Scientist: The target is flagellar assembly protein H from Lachnospiraceae, and the site is a largely helical surface mixing hydrophobic and charged side chains. The binder is a nanobody, numbered sequentially rather than by an antibody scheme.

Target: MLRLSDAYQIKEEEPEADLSVLVLNINPGKNQRLLETCQMLSDYSEYADRVRTYAKVMDLRSAVERAVKECIEEGILKDFLRKNRAEAIEMSIFEYDEEMHMRQVREEGLEEGLTLGWKEAEERINKLYDKLLEQNRGEDLKRAVKDTAYRRELFKEFGL

Starting nanobody: DVQLVESGGGLVQPGGSLRLSCAASGFTFSRYAMGWFRQAPGKEREFIGAINPSGGSTFYAVSVKGRFTISRDNSKNTLYLQMNSLRPEDTAVYYCAAGRRLLWLLLDIAYWGQGTLVTVSS

Modelled complex:
């Protein structure tokens, strides 16, 4: 049974559970649709877990096709998978690849951003030190190396 | 409050074209997969096609592939269905749907619009 506290927590963390499920099933006097949705979500979770498990040891299309076949045989999402088998396979393959691709892009983007940030920070610091050297401010440079607050003041002074 | 409002339905001759729109509000549109469904009188609701949250990939039922094109504009929170080469068997009430996962549209774990009638008739 869905609760508002679960919905609040899920919403803040963007977990695997979908906020739309909570909106669909607020009405306590009409539990037939809620029960059907919970059963379908449980079945979907089992199906998705199989795809994930099989994809570790075989190619993705084979993993999805096996998961679909087994779930139909076991009554897991049976009616929907049988009625829409081709679409379910293609959508499952796409969404699995999209999830893995987006995870990889996120990891690569984070690494690239950190690399660019280090490079920019290094260039900015080198510009500061060059200016201090140009102005024969060796004592200020020595302090700036050790004192972050003072370095920030110097950045403001030189418009860096 | 989630709302999906279809528009653009109407009467069109066989071979003609029509463009449906679905205006969405009450949720983060760009995080949802969107789909089109239709229901002809006396028949079960039929999946037409779907589009992923970014709009980069589309999926179509065999009955409409090559004739229908799904697109979305995430800046306007609007889903579109361009229907070409319309046939009398395309006559139906067309519904848009929103789901967090593409597969969830097929599982009927989705928000639904009220529908817009398309009639293809001489």
């Amino acid at each position: 049974m869905l609760r508002l506290s679960d919905a609040y927590q899920i919403k803040e963390e963007e977990p695997e559970a979908d906020l739309s499920v909570l909106v669909l099933n607020i009405n306590p006097g009409k539990n037939q649709r809620l029960l059907e949705t919970c059963q379908m979500l449980s079945d979907y979770s089992e199906y998705a877990d199989r795809v994930r498990t099989y994809a570790k040891v075989m190619d993705l299309r084979s993993a999805v096709e096996r998961a679909v076949k087994e779930c139909i045989e076991e009554g897991i999402l049976k009616d929907f998978l049988r009625k829409n088998r081709a679409e379910a396979i293609e959508m499952s393959i796409f969404e699995y690849d999209e999830e893995m691709h987006m995870r990889q892009v996120r990891e690569e983007g984070l690494e690239e951003g950190l690399t660019l940030g280090w490079k920019e920070a290094e260039e900015r610091i080198n510009k500061l030190y060059d200016k201090l050297l140009e102005q024969n401010r060796g004592e200020d440079l020595k302090r700036a190396v050790k004192d972050t607050a003072y370095r920030r003041e110097l950045f403001k002074e030189f418009g860096l | 409050d989630v709302q999906l409002v279809e528009s653009g339905g109407g009467l069109v001759q066989p071979g003609g074209s029509l463009r449906l729109s679905c205006a969405a509000s009450g949720f983060t549109f760009s995080r949802y997969a969107m789909g089109w469904f239709r229901q002809a009188p006396g028949k079960e609701r039929e999946f037409i096609g779907a589009i992923n949250p970014s709009g980069g990939s589309t999926f179509y039922a065999v009955s409409v592939k090559g004739r229908f094109t799904i697109s979305r504009d995430n800046s306007k929170n609007t889903l579109y269905l361009q229907m070409n080469s319309l046939r009398p068997e395309d006559t139906a009430v067309y519904y848009c749907a929103a789901g967090r996962r593409l597969l969830w549209l097929l599982l009927d774990i989705a928000y639904w619009g009220q529908g817009t009638l398309v009639t293809v008739s001489s």

How do they meet?

Colleague: The structures and binding effects are all model predictions, with no assay behind them. The nanobody's CDR3 lays hydrophobic side chains around target Y44, F80 and M91, while CDR2 covers target F94. In the framework, F47 rests on target E87 and M91, and E44 forms a salt bridge with target K83. Each trial mutates the best nanobody so far, the reference, and is compared with it.

Scientist: What happens with N52F and L106Q?

Colleague: The pair ranks far worse. In the reference, N52 touches target F94, and L106 nestles among target N84, E87, A88 and M91. The variant has no reliable pose, so any reason is an inference: glutamine may be too polar there, or phenylalanine too bulky.

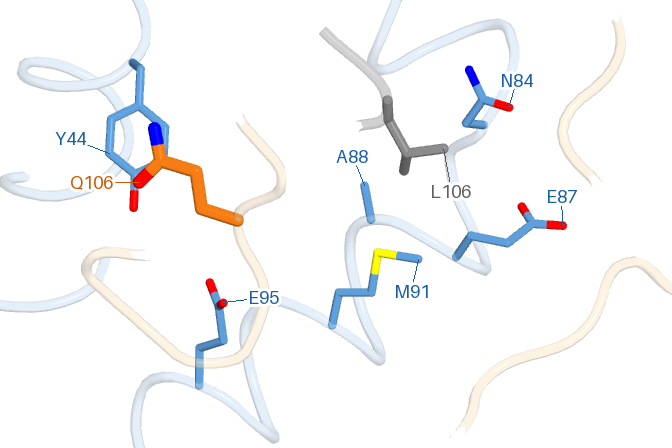
L106Q overlaid on the reference pose near target E87, A88 and M91, with the old side chain gray, the new one orange and target residues blue. Throughout, dashed lines are the polar contacts of just the one model drawn; the description keeps to bonds found in a majority of the models.

Scientist: And R31L with L102F?

Colleague: That also ranks far worse, with no dependable placement. R31 in CDR1 has no lasting contact, but L102 lies against target M91, F94 and E95, with a backbone hydrogen bond to E95. A rigid ring might disturb that fit.

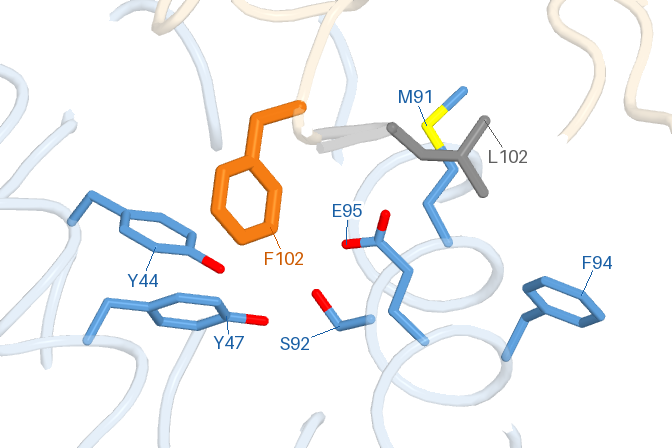
L102F overlaid on the reference pose beside target M91, F94 and E95.

Scientist: What about L102Y and Y111K?

Colleague: A weaker binder is expected, and its pose is uncertain. Y111, at the end of CDR3, has no steady partner, so I suspect the tyrosine replacing leucine beside target M91 and F94, though the effects cannot be separated.

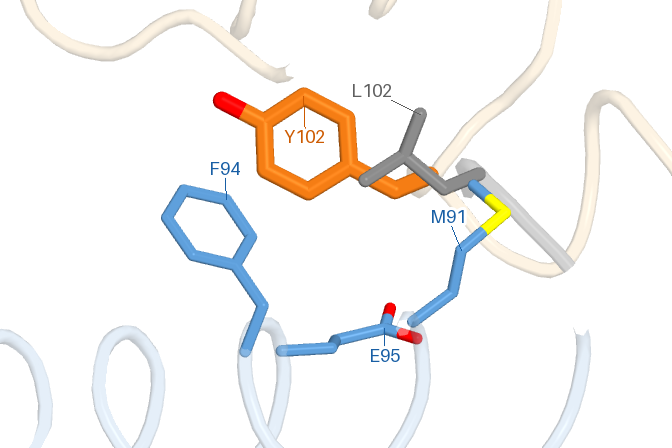
L102Y with target M91, F94 and E95.

Scientist: How do L103N and L106E fare?

Colleague: They rank far worse, and the new contacts are unresolved. L103 normally meets target Y44, Y47 and A88, and L106 shares that alanine. Both mutations make this hydrophobic patch polar, and the glutamate may also repel target E87.

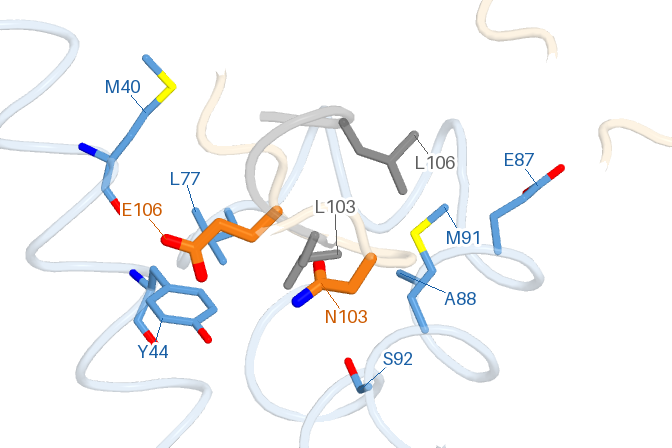
L103N and L106E on the reference pose, near target Y44, E87 and A88.

Scientist: Suppose the mutations are F59T and Y111F.

Colleague: The design ranks worse and cannot be placed reliably. F59 in CDR2 spreads its ring across target E90, M91 and F94, a surface threonine is probably too small to cover. Y111F removes a hydroxyl with no steady target contact.

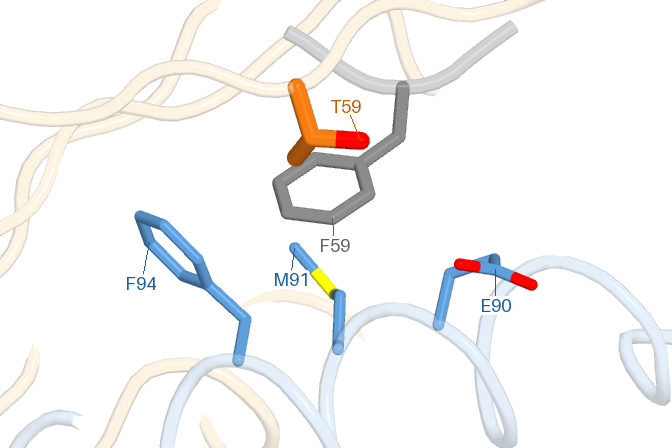
F59T with target E90, M91 and F94.

Scientist: What do R100Y and W104S do?

Colleague: They are expected to give a far weaker binder. R100 has no lasting partner, whereas W104 leans on target L41 and Y44. No clear pose emerges, but serine would plausibly give up most of that hydrophobic contact.

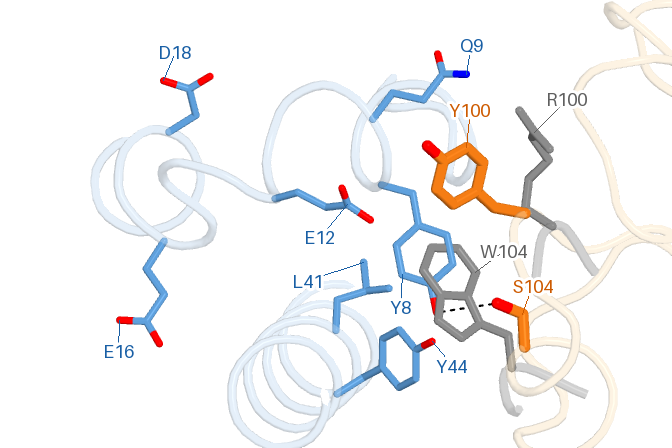
W104S and R100Y with target residues including D18, L41 and Y44.

Scientist: And L102I with L107I?

Colleague: This trial ranks far worse, leaving the pose in doubt. L107 sits against target Y44, L77 and F80, and L102 against the target helix carrying M91. Isoleucine is just as hydrophobic but branches nearer the backbone, so shape may matter at either position.

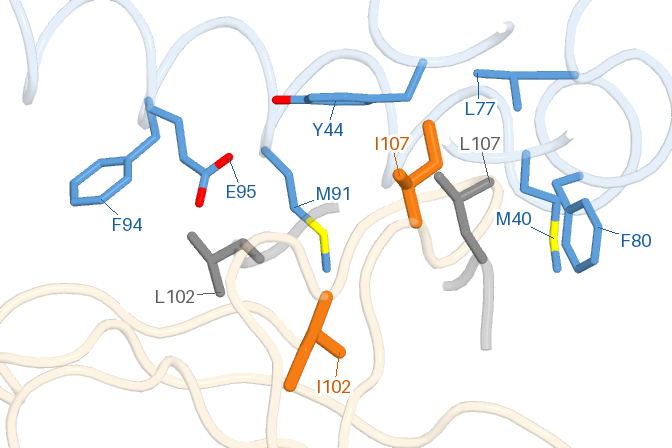
L107I and L102I on the reference pose, near target L77, F80 and M91.

Scientist: How about W104R and A110F?

Colleague: Together they rank far worse, without a trustworthy pose. Arginine brings charge where tryptophan covers target L41 and Y44, and phenylalanine adds bulk where A110 has no steady contact. Either could unsettle CDR3.

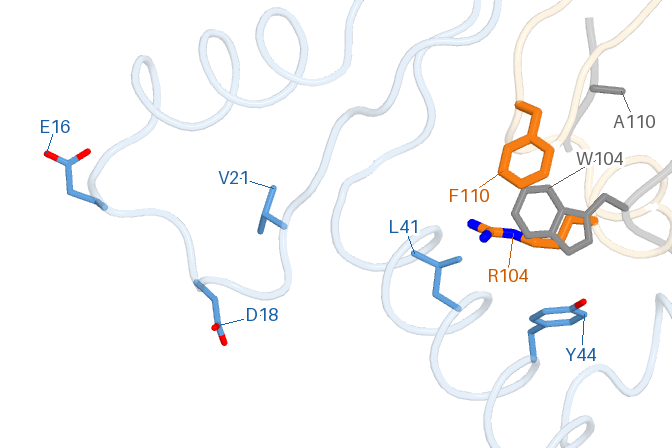
W104R and A110F with target D18, V21, L41 and Y44.

Scientist: What comes of D108E and I109Y?

Colleague: The expectation is a much weaker binder. D108 only grazes target R33, while I109 rests on target M40 and L41. Tyrosine may be too large for that spot, but the variant's placement is too uncertain to tell.

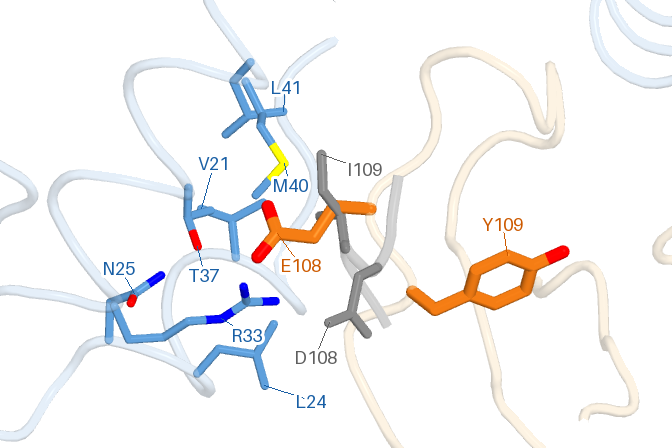
D108E and I109Y on the reference pose, near target R33, M40 and L41.

Scientist: And W104R paired with A110Y?

Colleague: It ranks far worse, again with no settled pose. Both arginine variants remove the ring facing target L41 and Y44, but both also put a ring at nanobody position 110, so neither isolates the cause.

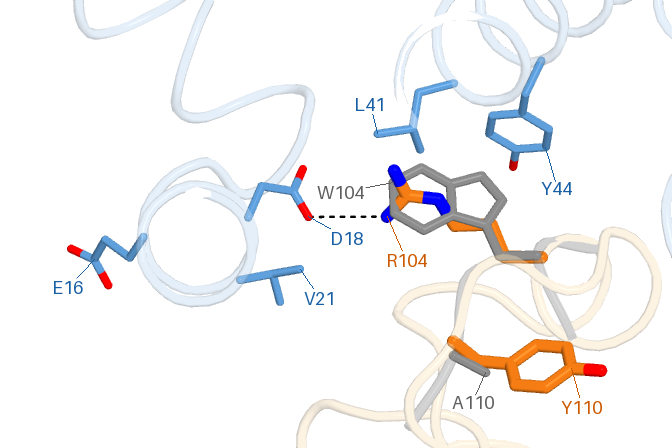
W104R and A110Y with target D18, V21, L41 and Y44.

Scientist: What about W104P and D108N?

Colleague: That ranks worse, and its contacts are unclear. Proline lacks tryptophan's broad face for target L41 and Y44, and may constrain the loop. Asparagine removes the charge near target R33.

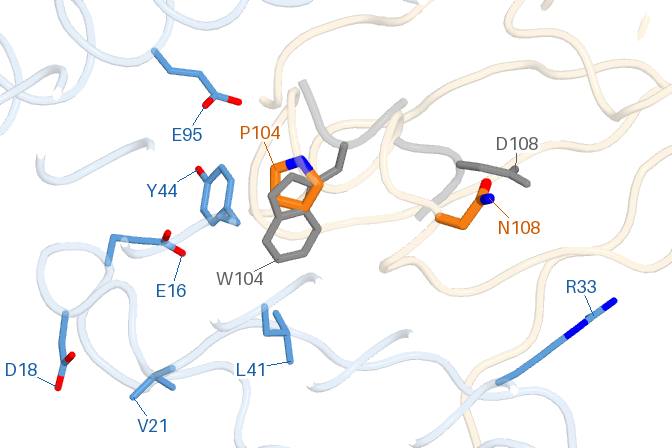
W104P and D108N with target R33, L41 and Y44.

Scientist: Where do N52W and A110L land?

Colleague: They rank far worse, with no credible placement. Tryptophan could crowd target F94 where the small N52 fits. Leucine replaces an alanine with no steady partner, so the contacts say little about its role.

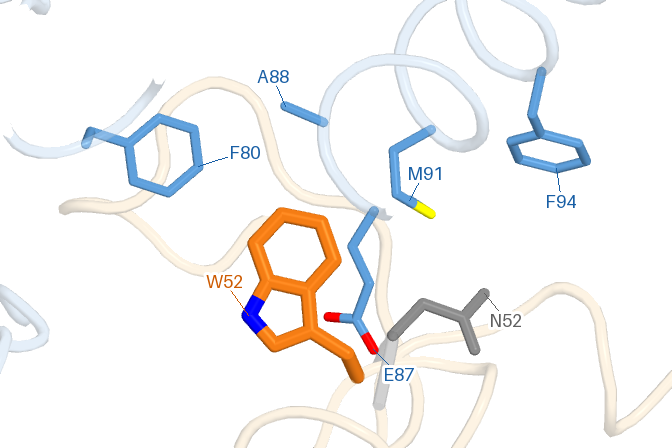
N52W with target residues including M91 and F94.

Scientist: And L106I with D108L?

Colleague: This is expected to be a far weaker binder, of uncertain pose. Isoleucine's branching may fit poorly against target A88 and M91. Alternatively, leucine may be unsuitable where aspartate brushes the charged target R33.

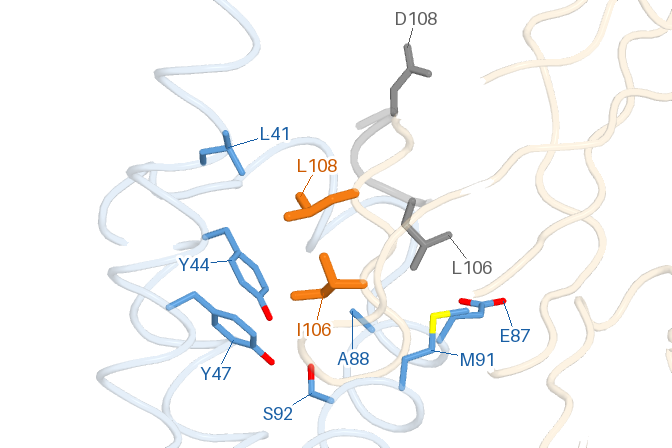
L106I and D108L on the reference pose, with target Y44, A88 and M91.

Scientist: What happens with L103I and D108G?

Colleague: The pair ranks better and becomes the reference, so both mutations carry forward. I103 keeps target Y44 and A88 but leaves Y47, and G108 gives up the glancing contact with target R33. The pose shifts: W104 leaves target L41 and now lies against L19, L22 and Y44. Glycine may let the loop settle differently, or isoleucine may fit better; neither is tried alone.

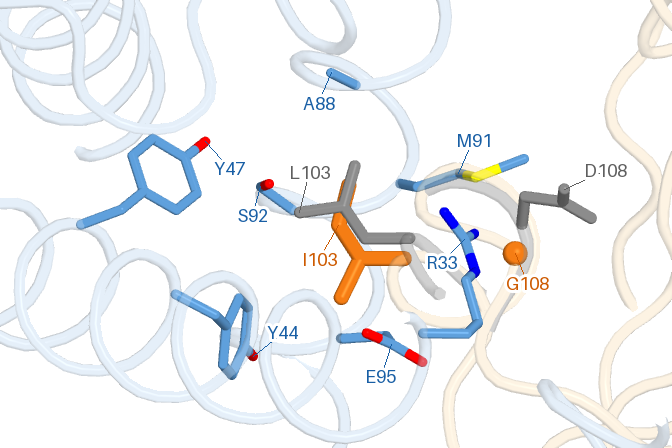
L103I and D108G with target R33, Y44, Y47 and A88.

Scientist: From there, what do F59Y and R100G do?

Colleague: They rank far worse, and the pose becomes unreliable. Tyrosine adds a hydroxyl to the ring lying on target E90, M91 and F94, which may be hard to accommodate. R100 only skims target L22, but glycine there could loosen CDR3.

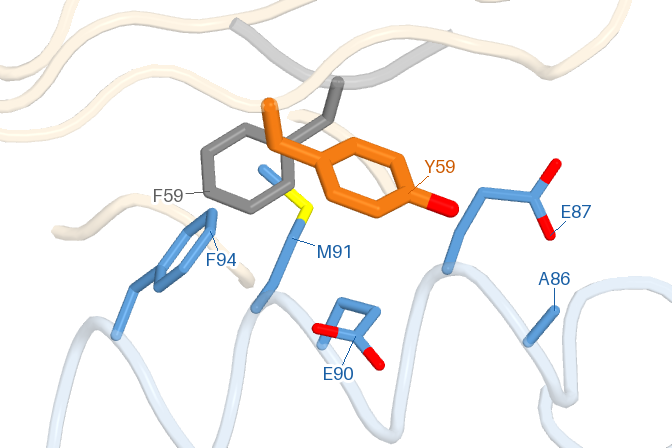
F59Y with target E90, M91 and F94.

Scientist: How about L102I with W104F?

Colleague: A weaker binder is expected. I102 retains leucine's contacts, including the backbone hydrogen bond to target E95. In a shifted pose, F104 keeps target Y44 but trades L19 and L22 for L41. I103 gains contact with target F80 and a backbone hydrogen bond to target E95, while F47 loses target E87 and L106 loses target N84. The losses may outweigh the gains.

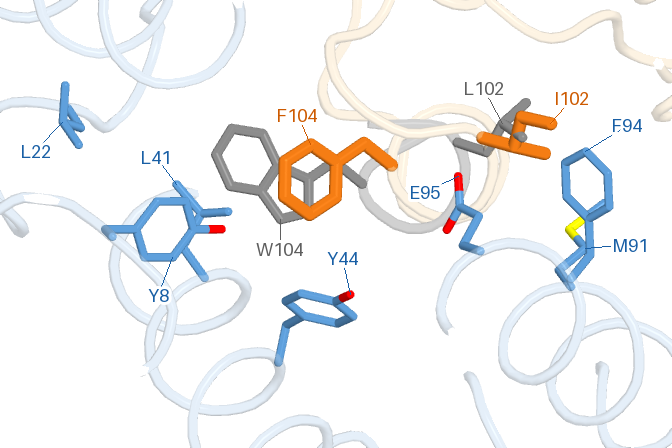
W104F and L102I with target L41, Y44, M91 and E95.

Scientist: And L107S with Y111T?

Colleague: That ranks worse. In this reference, L107 reaches target M40, Y44, L77 and F80, whereas serine keeps only F80. Y111 rests on target N25, which threonine lets go. R101 gains contact with target E95, apparently too little to repay the lost packing.

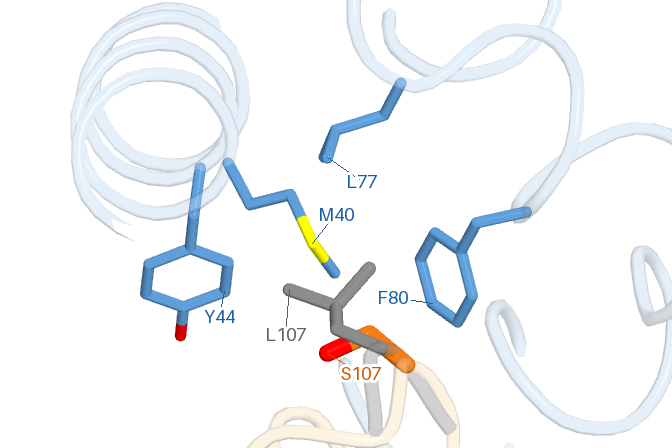
L107S with target M40, Y44, L77 and F80.

Scientist: What about W104F with I109L?

Colleague: This is expected to be a stronger binder, and both mutations are kept. F104 holds the same target residues as tryptophan: L19, L22 and Y44. L109 keeps target L41 and exchanges I26 for L22 and M40, perhaps fitting that hydrophobic surface better. Since W104F ranks worse alongside L102I, the accompanying mutation seems to matter, and phenylalanine cannot be credited alone.

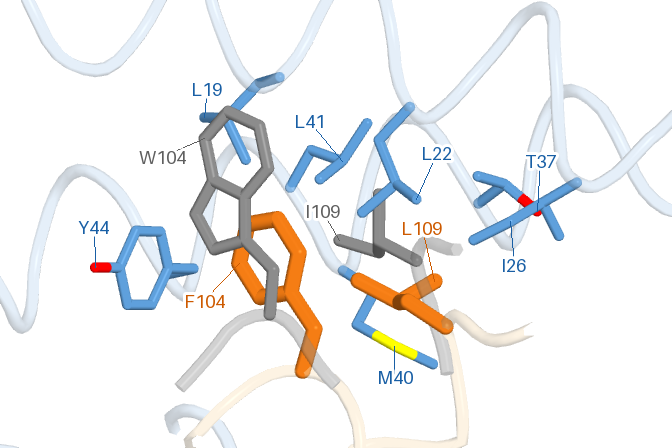
W104F and I109L with target L19, L22, M40, L41 and Y44.

Scientist: Which design is best overall?

Colleague: The one carrying L103I, W104F, D108G and I109L. It ranks far better than the start, with moderate confidence in its predicted interface.

Its sequence: DVQLVESGGGLVQPGGSLRLSCAASGFTFSRYAMGWFRQAPGKEREFIGAINPSGGSTFYAVSVKGRFTISRDNSKNTLYLQMNSLRPEDTAVYYCAAGRRLIFLLLGLAYWGQGTLVTVSS

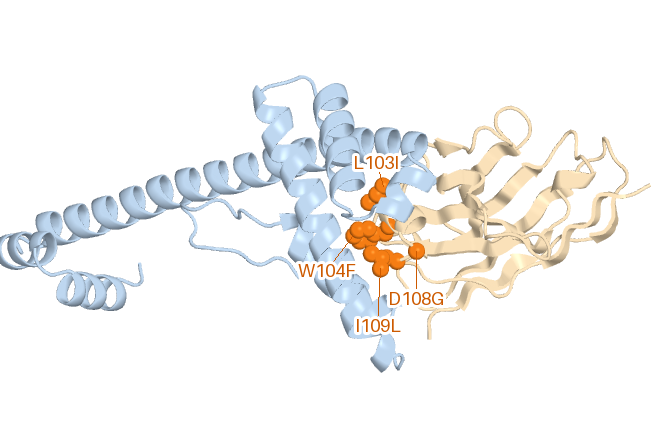
The final complex, with the target pale blue, the nanobody pale orange and side chains that differ from the start as orange spheres.

Scientist: So what does this target want from a binder?

Colleague: The predictions favor a hydrophobic CDR3 with particular shapes. That means leucines at 102 and 106 around target M91, isoleucine at 103 against target Y44 and A88, and an aromatic ring at 104 against target L19, L22 and Y44. Leucine at 107 covers target L77 and F80, leucine at 109 covers target M40 and L41, and glycine links them. Outside CDR3, they favor keeping F47 and F59 on target M91, and the small N52 by target F94. Polar contacts complete the modelled interface, including salt bridges from E44 to target K83 and from R101 to target D18, and backbone hydrogen bonds from L102 and I103 to target E95.

Because the mutations come in pairs, advice on any single position is tentative. Still, the predictions argue against polar or charged replacements in the hydrophobic stretch, large rings at nanobody positions 52, 102, 109 or 110, and threonine or tyrosine at 59. They also caution against treating leucine and isoleucine as interchangeable, since every variant with isoleucine at 102, 106 or 107 ranks below its reference.